How does a binder grip a surface where proline and alanine loops lie beside helices studded with charges? The loops offer small nonpolar faces and bare backbone, while the charged side chains are already well served by water. That was the problem facing a nanobody directed at a YdhG-like domain-containing protein from Actinomycetes.

The target sequence was: MGKPQTVDEYIGGFAGQGRELLEQVRALVLDAVPAASEAIKWGHPAWVHPSGTILFMVSGHTKHANVVFTPSTREAFDADLADFATGKGSVKLPYGRPVPGDLLRRMMAFRVREHEDDGVLWM

The starting nanobody was: QWQLVESGGGLVQAGGSLRLSCTASGFTVSLGYIGWYRQTAGNEREWVAFITSDGRTSYADSVKGRFTISRDNAKNTVYLQMNSLKPEDTAVYYCAAKHAGSYRLSWGQGTPVTVSS

In silico complex, binder last:
């Protein structure tokens, strides 16, 4: 089997808690950002605004997933993210723990609005 | 089972207006996203505007201030009011929607719009 070309194929390569978490994030995006299209970018799921810009991405790893936003979005939620491991734009979600759905919805909404209102691209 | 049908296209002079309609016909479910796209020969489809089930709208920069998207849930119809039309707006206009349980867009057949100078 070649490298995944769809989010279905990507998630299909995971089992157990990793697959469950990736499926929960995917469903959350469909509900919170129905305008976004799914894509694979650099081997990982990405959600793309109709304008063509990437809104956010997810990557699955051995014991966690990363949900990746713009640095500006991630920084806007510093206080809310105090209990999470974070990178420049990323939030680490350990497998086996509840997905912070309400927090992620707010971050996704912020990312969409910063793009639509202020023209913030993926960079 | 269900399909998206665009209508309202035609020939109009620059500066004029057209109103496009997109109706979901057949057995339909609540749609979370309905968008308008357009395409010229030899190019990829370009996004124009969208409206979500909760009424949130967004527009491409090239049409902001000239186009307005709206919906009539009783008629399962989304409208694109196109004002101050320019020759550059000439394209085939498509509506697209996500239906329940789908992560992919379903497309209509398109309605051609020609804006003459």
């Amino acid at each position: 089997m070649g490298k995944p070309q769809t989010v279905d194929e990507y998630i299909g390569g995971f089992a157990g808690q990793g697959r469950e978490l990736l499926e929960q994030v995917r469903a959350l995006v469909l509900d919170a950002v129905p305008a976004a299209s799914e894509a694979i970018k650099w081997g990982h799921p990405a959600w793309v605004h109709p304008s063509g810009t990437i809104l956010f991405m997810v990557s699955g790893h051995t014991k966690h997933a990363n949900v990746v936003f713009t640095p500006s979005t991630r920084e806007a939620f510093d206080a809310d993210l105090a209990d999470f491991a974070t990178g420049k734009g990323s939030v680490k979600l350990p497998y086996g723990r509840p997905v912070p759905g309400d927090l992620l919805r707010r971050m996704m909404a912020f990312r969409v609005r910063e793009h639509e209102d202020d023209g913030v691209l993926w960079m | 089972q269900w399909q998206l049908v665009e209508s309202g296209g035609g020939l109009v002079q620059a500066g004029g207006s057209l109103r496009l309609s997109c109706t979901a016909s057949g057995f339909t479910v609540s749609l979370g996203y309905i968008g308008w796209y357009r395409q010229t020969a030899g190019n990829e489809r370009e996004w124009v505007a969208f409206i979500t089930s909760d009424g949130r709208t967004s527009y491409a920069d090239s049409v902001k201030g000239r186009f307005t998207i709206s919906r009539d849930n009783a008629k399962n119809t989304v409208y694109l009011q196109m004002n101050s039309l320019k020759p550059e707006d000439t394209a085939v206009y498509y509506c697209a929607a996500k239906h329940a349980g789908s992560y992919r867009l379903s497309w209509g057949q398109g309605t051609p719009v020609t804006v003459s100078s």

Residues were numbered sequentially along each chain, not by an antibody convention. At the start, the binder's Tyr33, Trp47 and Phe50 lay against the target loops around Pro34 and Pro50, its Lys98 hydrogen-bonded to target backbone, and its Tyr103 rested near target Leu30. Each mutant carried one binder mutation and was compared with the incumbent, the best design so far. All structures and outcomes were computed predictions, judged at the interface, and none was measured.

## Methionine at 50

With methionine in place of Phe50, predicted binding was reduced. This CDR2 ring had rested on the target's Ala35 and Pro50, and the mutant could not be placed reliably. A flexible chain was probably a poor substitute for a ring fitted against proline.

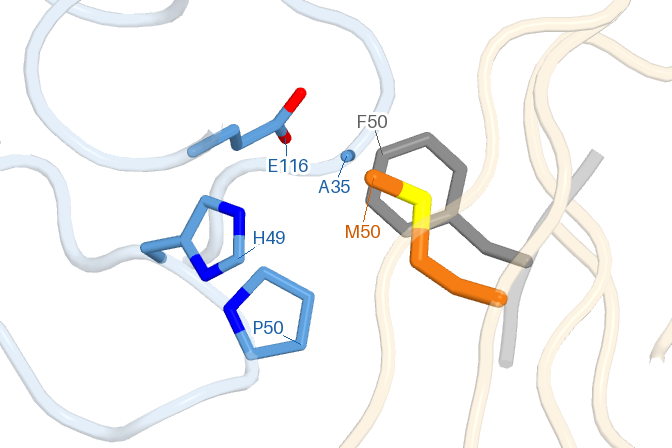
Methionine (orange, new) in place of Phe50 (gray, old), with target Ala35, His49, Pro50 and Glu116 in blue. Only one of the repeated predictions is pictured each time, with dashes for its possible hydrogen bonds; the text follows the consensus of the predictions, so the two can differ.

## Methionine at 102

Methionine in place of Ser102, in CDR3, left predicted binding essentially unchanged. Serine only grazed the target's Leu30, and the longer, greasier side chain did no more. The incumbent stayed.

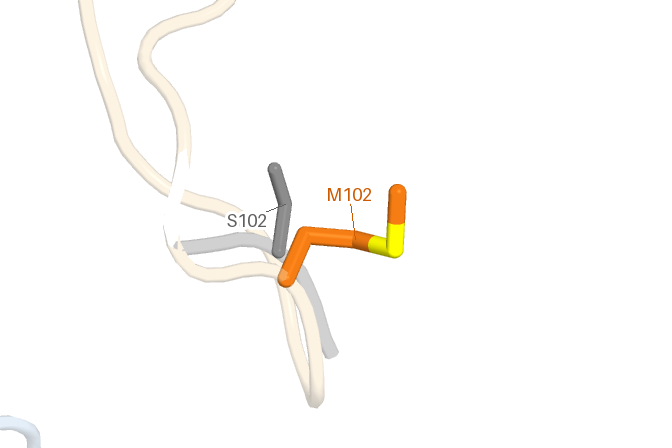
Methionine in place of Ser102, with no target residue near enough to draw.

## Isoleucine at 52

Isoleucine in place of Thr52 brought a large predicted gain. The CDR2 threonine had hardly reached target Pro34, whereas isoleucine packed against it. Trading a hydroxyl for more hydrocarbon plausibly suited the nonpolar proline ring. This mutant became the incumbent.

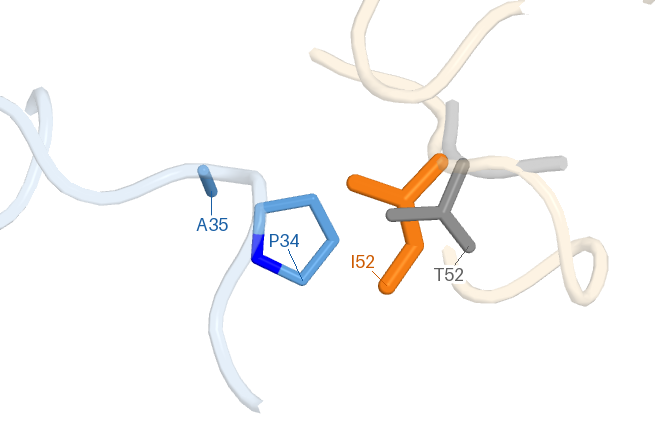
Isoleucine in place of Thr52, with target Pro34 and Ala35.

## Arginine at 58

Arginine in place of Ser58 weakened predicted binding. The CDR2 serine had skimmed target His49 and Glu116. Arginine lay against Glu116 and formed a salt bridge with it, but the binder's Arg56 lost its bridges to target Glu116 and Asp117. The arginines may have competed in this background, though that need not have caused the loss.

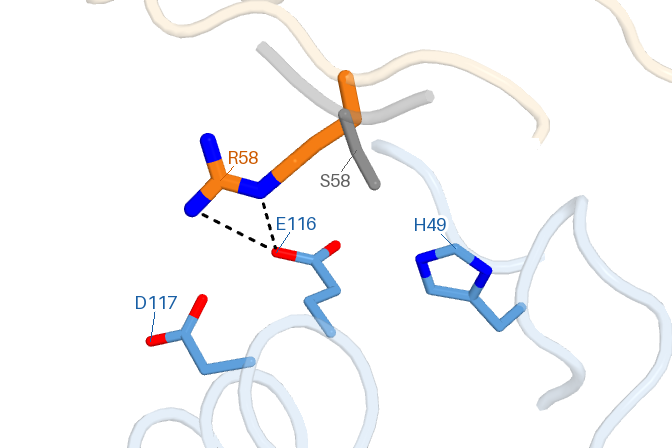
Arginine in place of Ser58, with target His49, Glu116 and Asp117.

## Glutamate at 101

Glutamate in place of Gly101 was predicted to be harmful. The CDR3 glycine had brushed target Leu30, while glutamate found no lasting partner, and binder Arg56 lost its bridge to target Asp117. The loop may have needed glycine's flexibility, but the contacts left the cause unclear.

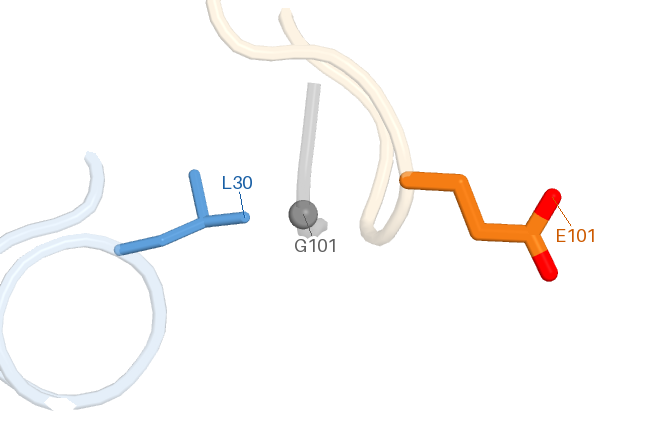
Glutamate in place of Gly101, with target Leu30.

## Lysine at 32

Lysine in place of Gly32 improved predicted binding. Glycine had offered target Pro34 only a faint touch from CDR1. Lysine leaned on that proline and formed a salt bridge with target Asp31, so its long, positively tipped chain appeared to match both neighbours. It joined Ile52 in the incumbent.

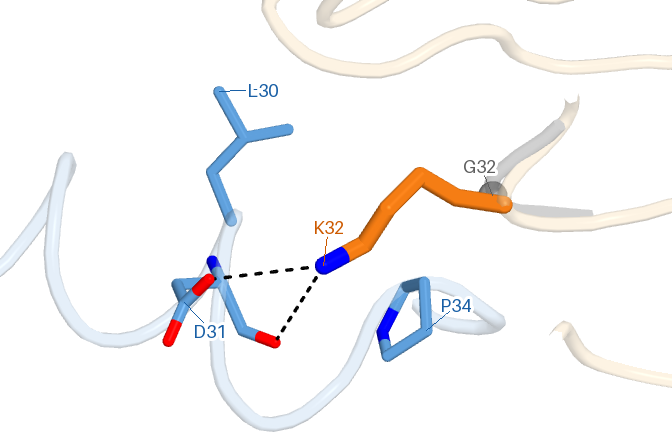
Lysine in place of Gly32, with target Leu30, Asp31 and Pro34.

## Tyrosine at 58

Tyrosine in place of Ser58 caused a large predicted loss. Where serine had sat lightly beside target His49 and Glu116, the mutant gave no trustworthy bound arrangement. A bulky, rigid ring may have been hard to accommodate there.

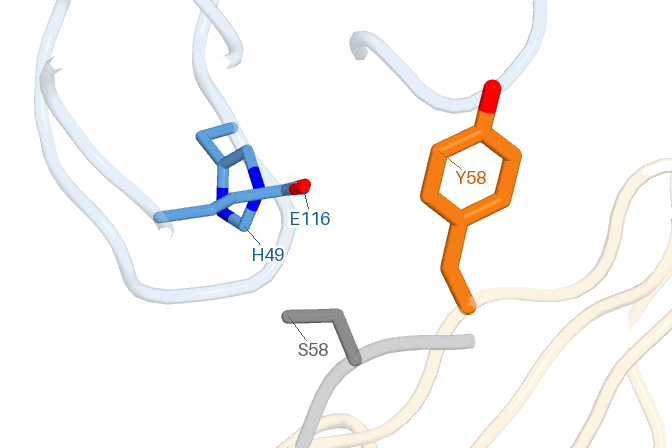
Tyrosine in place of Ser58, with target His49 and Glu116.

## Phenylalanine at 56

With phenylalanine in place of Arg56, predicted binding was far weaker. The CDR2 arginine had paired with the target's Glu116 and Asp117, and the mutant's position on the target was uncertain. The mutation both removed a charge and offered a greasy ring to an acidic patch, and this mutant alone could not separate those effects.

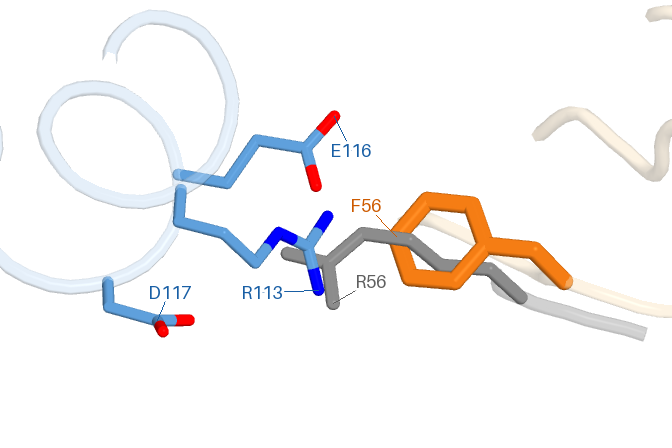
Phenylalanine in place of Arg56, with target Arg113, Glu116 and Asp117.

## Aspartate at 98

Aspartate in place of Lys98 sharply reduced predicted binding. From CDR3, lysine had hydrogen-bonded to the backbone of target Pro34 and Ala36, and no dependable complex emerged without it. Aspartate, short and negative, presumably could neither reach those carbonyl oxygens nor donate hydrogen bonds to them.

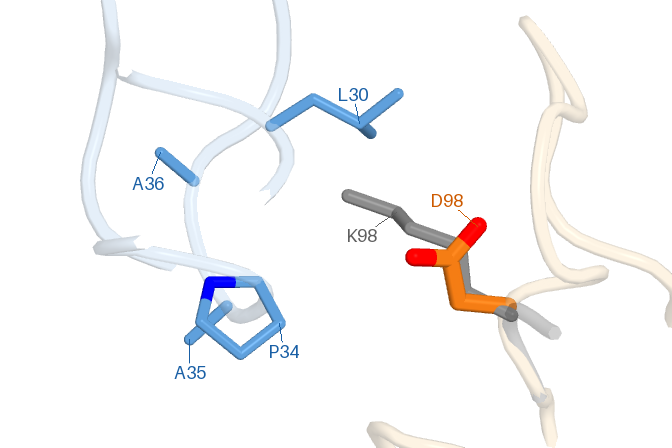
Aspartate in place of Lys98, laid onto the earlier design's pose, with target Leu30, Pro34, Ala35 and Ala36.

## Histidine at 33

Histidine in place of Tyr33 was predicted to be very harmful. In the incumbent, this CDR1 tyrosine spanned target Pro34, Ala35 and Pro50, touching both loops. The mutant had no convincing placement, suggesting that a smaller, more polar ring could not cover the same surface.

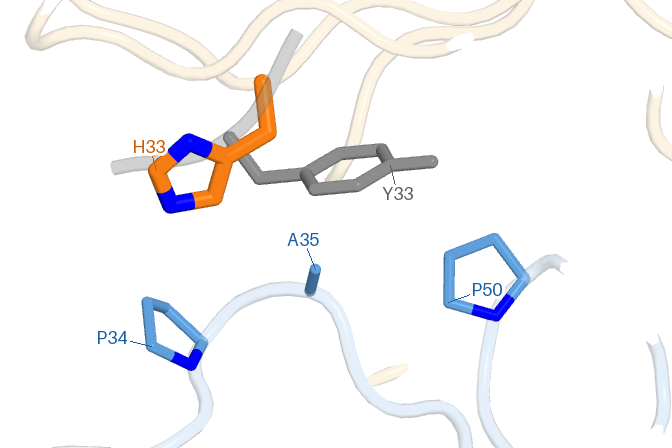
Histidine in place of Tyr33, with target Pro34, Ala35 and Pro50.

## Aspartate at 104

Aspartate in place of Arg104 was predicted to be harmless, though no help. Neither side chain kept up a contact with the target, which probably explained why this CDR3 position tolerated a charge reversal when position 98 had not. Arginine was retained.

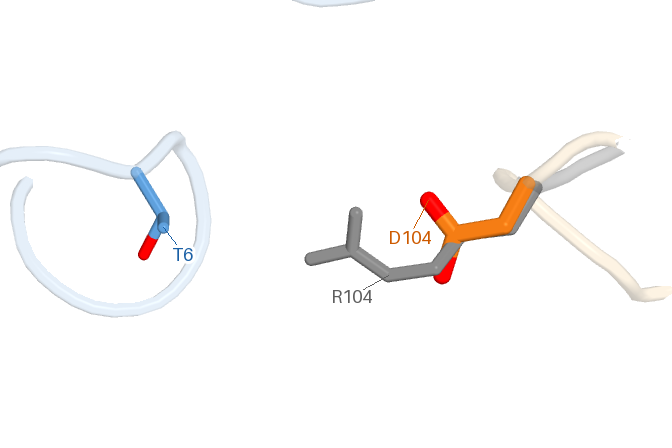
Aspartate in place of Arg104, with target Thr6.

## Proline at 58

Proline in place of Ser58 made predicted binding much weaker. Proline pressed more closely on target Glu116 than serine had, but binder Tyr33 lost its hold on target Pro50. With its constrained backbone and no amide hydrogen, proline may have distorted this part of the nanobody.

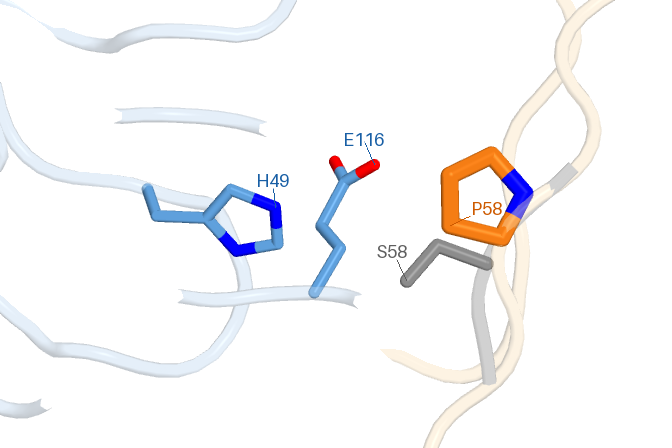
Proline in place of Ser58, with target His49 and Glu116.

## Arginine at 33

Arginine in place of Tyr33 produced a heavy predicted loss. Tyrosine's packing on target Pro34, Ala35 and Pro50 gave way to a complex too uncertain to interpret. Arginine had ample length, but a flexible, charged chain seemed ill suited to this nonpolar patch.

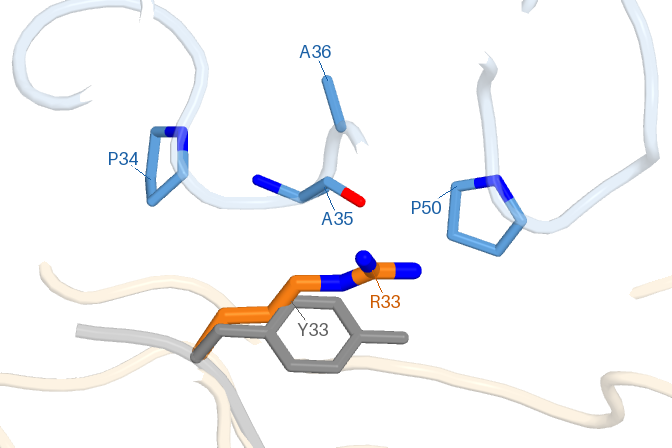
Arginine in place of Tyr33, laid onto the earlier design's pose, with target Pro34, Ala35, Ala36 and Pro50.

## Glycine at 56

With glycine in place of Arg56, predicted binding was about the same, and the incumbent stood. The salt bridges to target Glu116 and Asp117 vanished with nothing replacing them, so they apparently contributed little, as is common for bridges exposed to water. Phenylalanine's earlier penalty therefore more likely came from the added ring than from the missing charge.

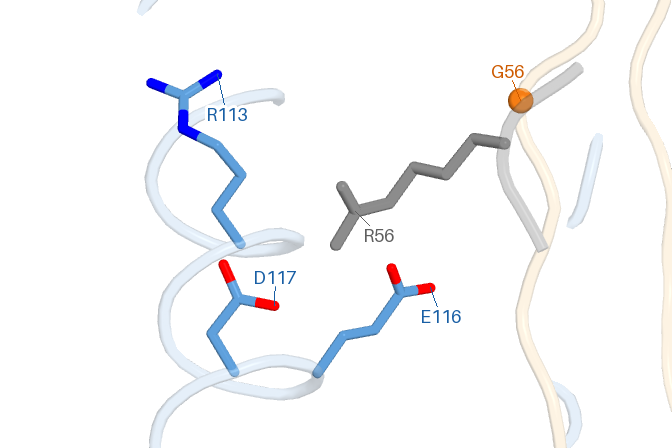
Glycine in place of Arg56, with target Arg113, Glu116 and Asp117.

## Leucine at 33

Leucine in place of Tyr33 greatly reduced predicted binding. With the ring gone from target Pro34, Ala35 and Pro50, the nanobody could not be positioned with confidence. Nonpolar character alone seemed insufficient, perhaps because leucine lacked tyrosine's reach and flat face.

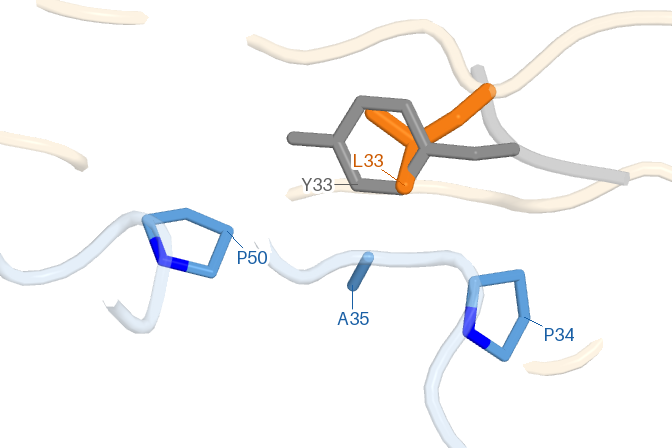
Leucine in place of Tyr33, with target Pro34, Ala35 and Pro50.

## Arginine at 58, with Lys32 present

Arginine in place of Ser58, now in the incumbent carrying Lys32, left predicted binding roughly unchanged and was not kept. It again turned serine's light touch into packing and a salt bridge with target Glu116. This time binder Arg56 lost no bridges, and binder Tyr103 gained contact with target Ala27. The outcome evidently depended on background, but in neither case did the new bridge bring a gain.

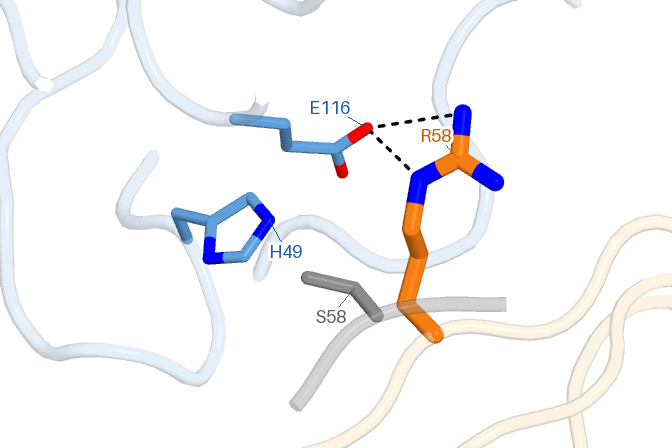
Arginine in place of Ser58, with target His49 and Glu116.

## Phenylalanine at 103

With phenylalanine in place of Tyr103, predicted binding was stronger. The CDR3 tyrosine had lain against target Arg26, Leu30 and Glu38. Phenylalanine kept the latter two and exchanged Arg26 for the target's Val29 and Trp47. Shedding the hydroxyl probably let the ring settle into more hydrophobic surroundings, and the mutation was carried forward.

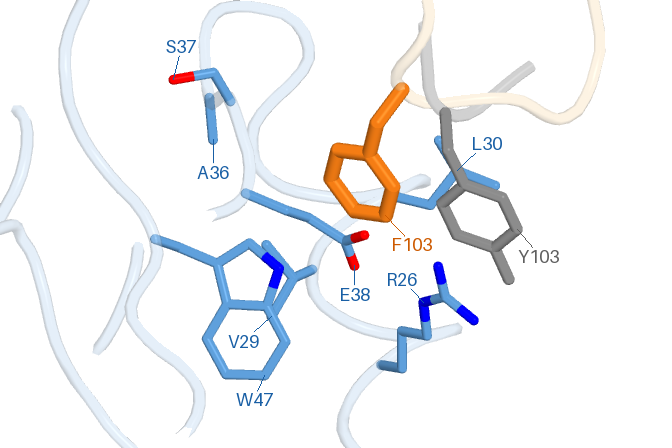
Phenylalanine in place of Tyr103, with target Arg26, Val29, Leu30, Ala36, Ser37, Glu38 and Trp47.

## Tryptophan at 50

Tryptophan in place of Phe50 led to a large predicted loss. It still covered target Ala35 and Pro50, but binder Tyr33 came away from that proline. At target Glu116, binder Arg56 lost its salt bridge and binder Ser58 traded packing for a hydrogen bond. The larger ring seemed to keep its own contacts at its neighbours' expense.

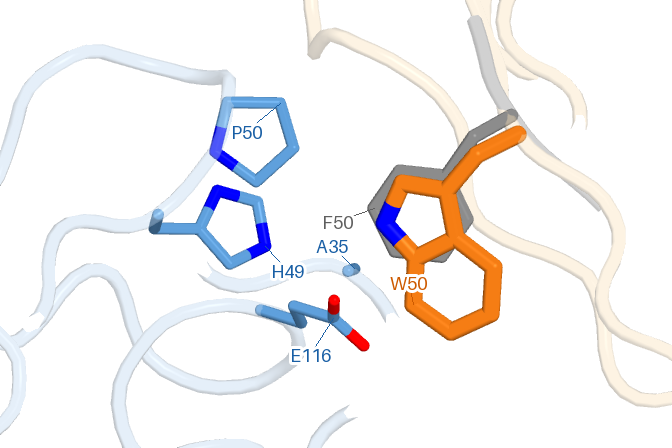
Tryptophan in place of Phe50, with target Ala35, His49, Pro50 and Glu116.

## Isoleucine at 33

Isoleucine in place of Tyr33 left predicted binding far weaker. No credible arrangement replaced tyrosine's contacts with target Pro34, Ala35 and Pro50. Together with histidine, arginine and leucine, this pointed to a need for a broad aromatic face, although the role of the hydroxyl was never isolated.

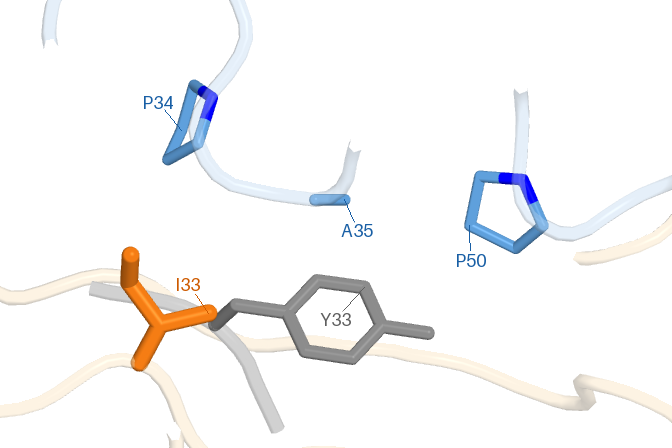
Isoleucine in place of Tyr33, with target Pro34, Ala35 and Pro50.

## What the predictions favored

The best design of the series carried Lys32, Ile52 and Phe103. Its interface was modelled with confidence, and its predicted binding was far stronger than that of the start.

Its sequence was: QWQLVESGGGLVQAGGSLRLSCTASGFTVSLKYIGWYRQTAGNEREWVAFIISDGRTSYADSVKGRFTISRDNAKNTVYLQMNSLKPEDTAVYYCAAKHAGSFRLSWGQGTPVTVSS

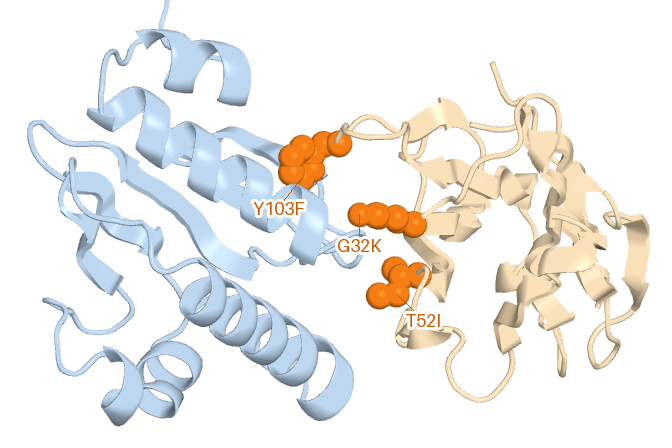
The whole final complex, with the target pale blue, the binder pale orange and the side chains that differ from the start as orange spheres.

The predictions favored closely fitted nonpolar side chains over the target's two proline-bearing loops. On the binder, that meant tyrosine at 33, isoleucine at 52 and phenylalanine at 50, where both a flexible chain and a larger ring fared worse. The binder's framework Trp47 also covered target His49, Pro50 and Ser51, but was never varied. At 103, phenylalanine suited the patch formed by the target's Val29, Leu30 and Trp47.

Positive charge was favored at particular sites: binder Lys98 facing the backbone of target Pro34 and Ala36, and binder Lys32 beside target Asp31. Salt bridges to target Glu116 and Asp117 appeared to earn little, and the mutations tried at binder positions 102 and 104 made no real difference.

The predictions argued against replacing binder Tyr33, against acidic residues at 98 or 101, against phenylalanine at 56, and against tyrosine or proline at 58. They favored preserving the aromatic core and backbone hydrogen bonds, then improving the fit around target Leu30, Asp31 and Pro34.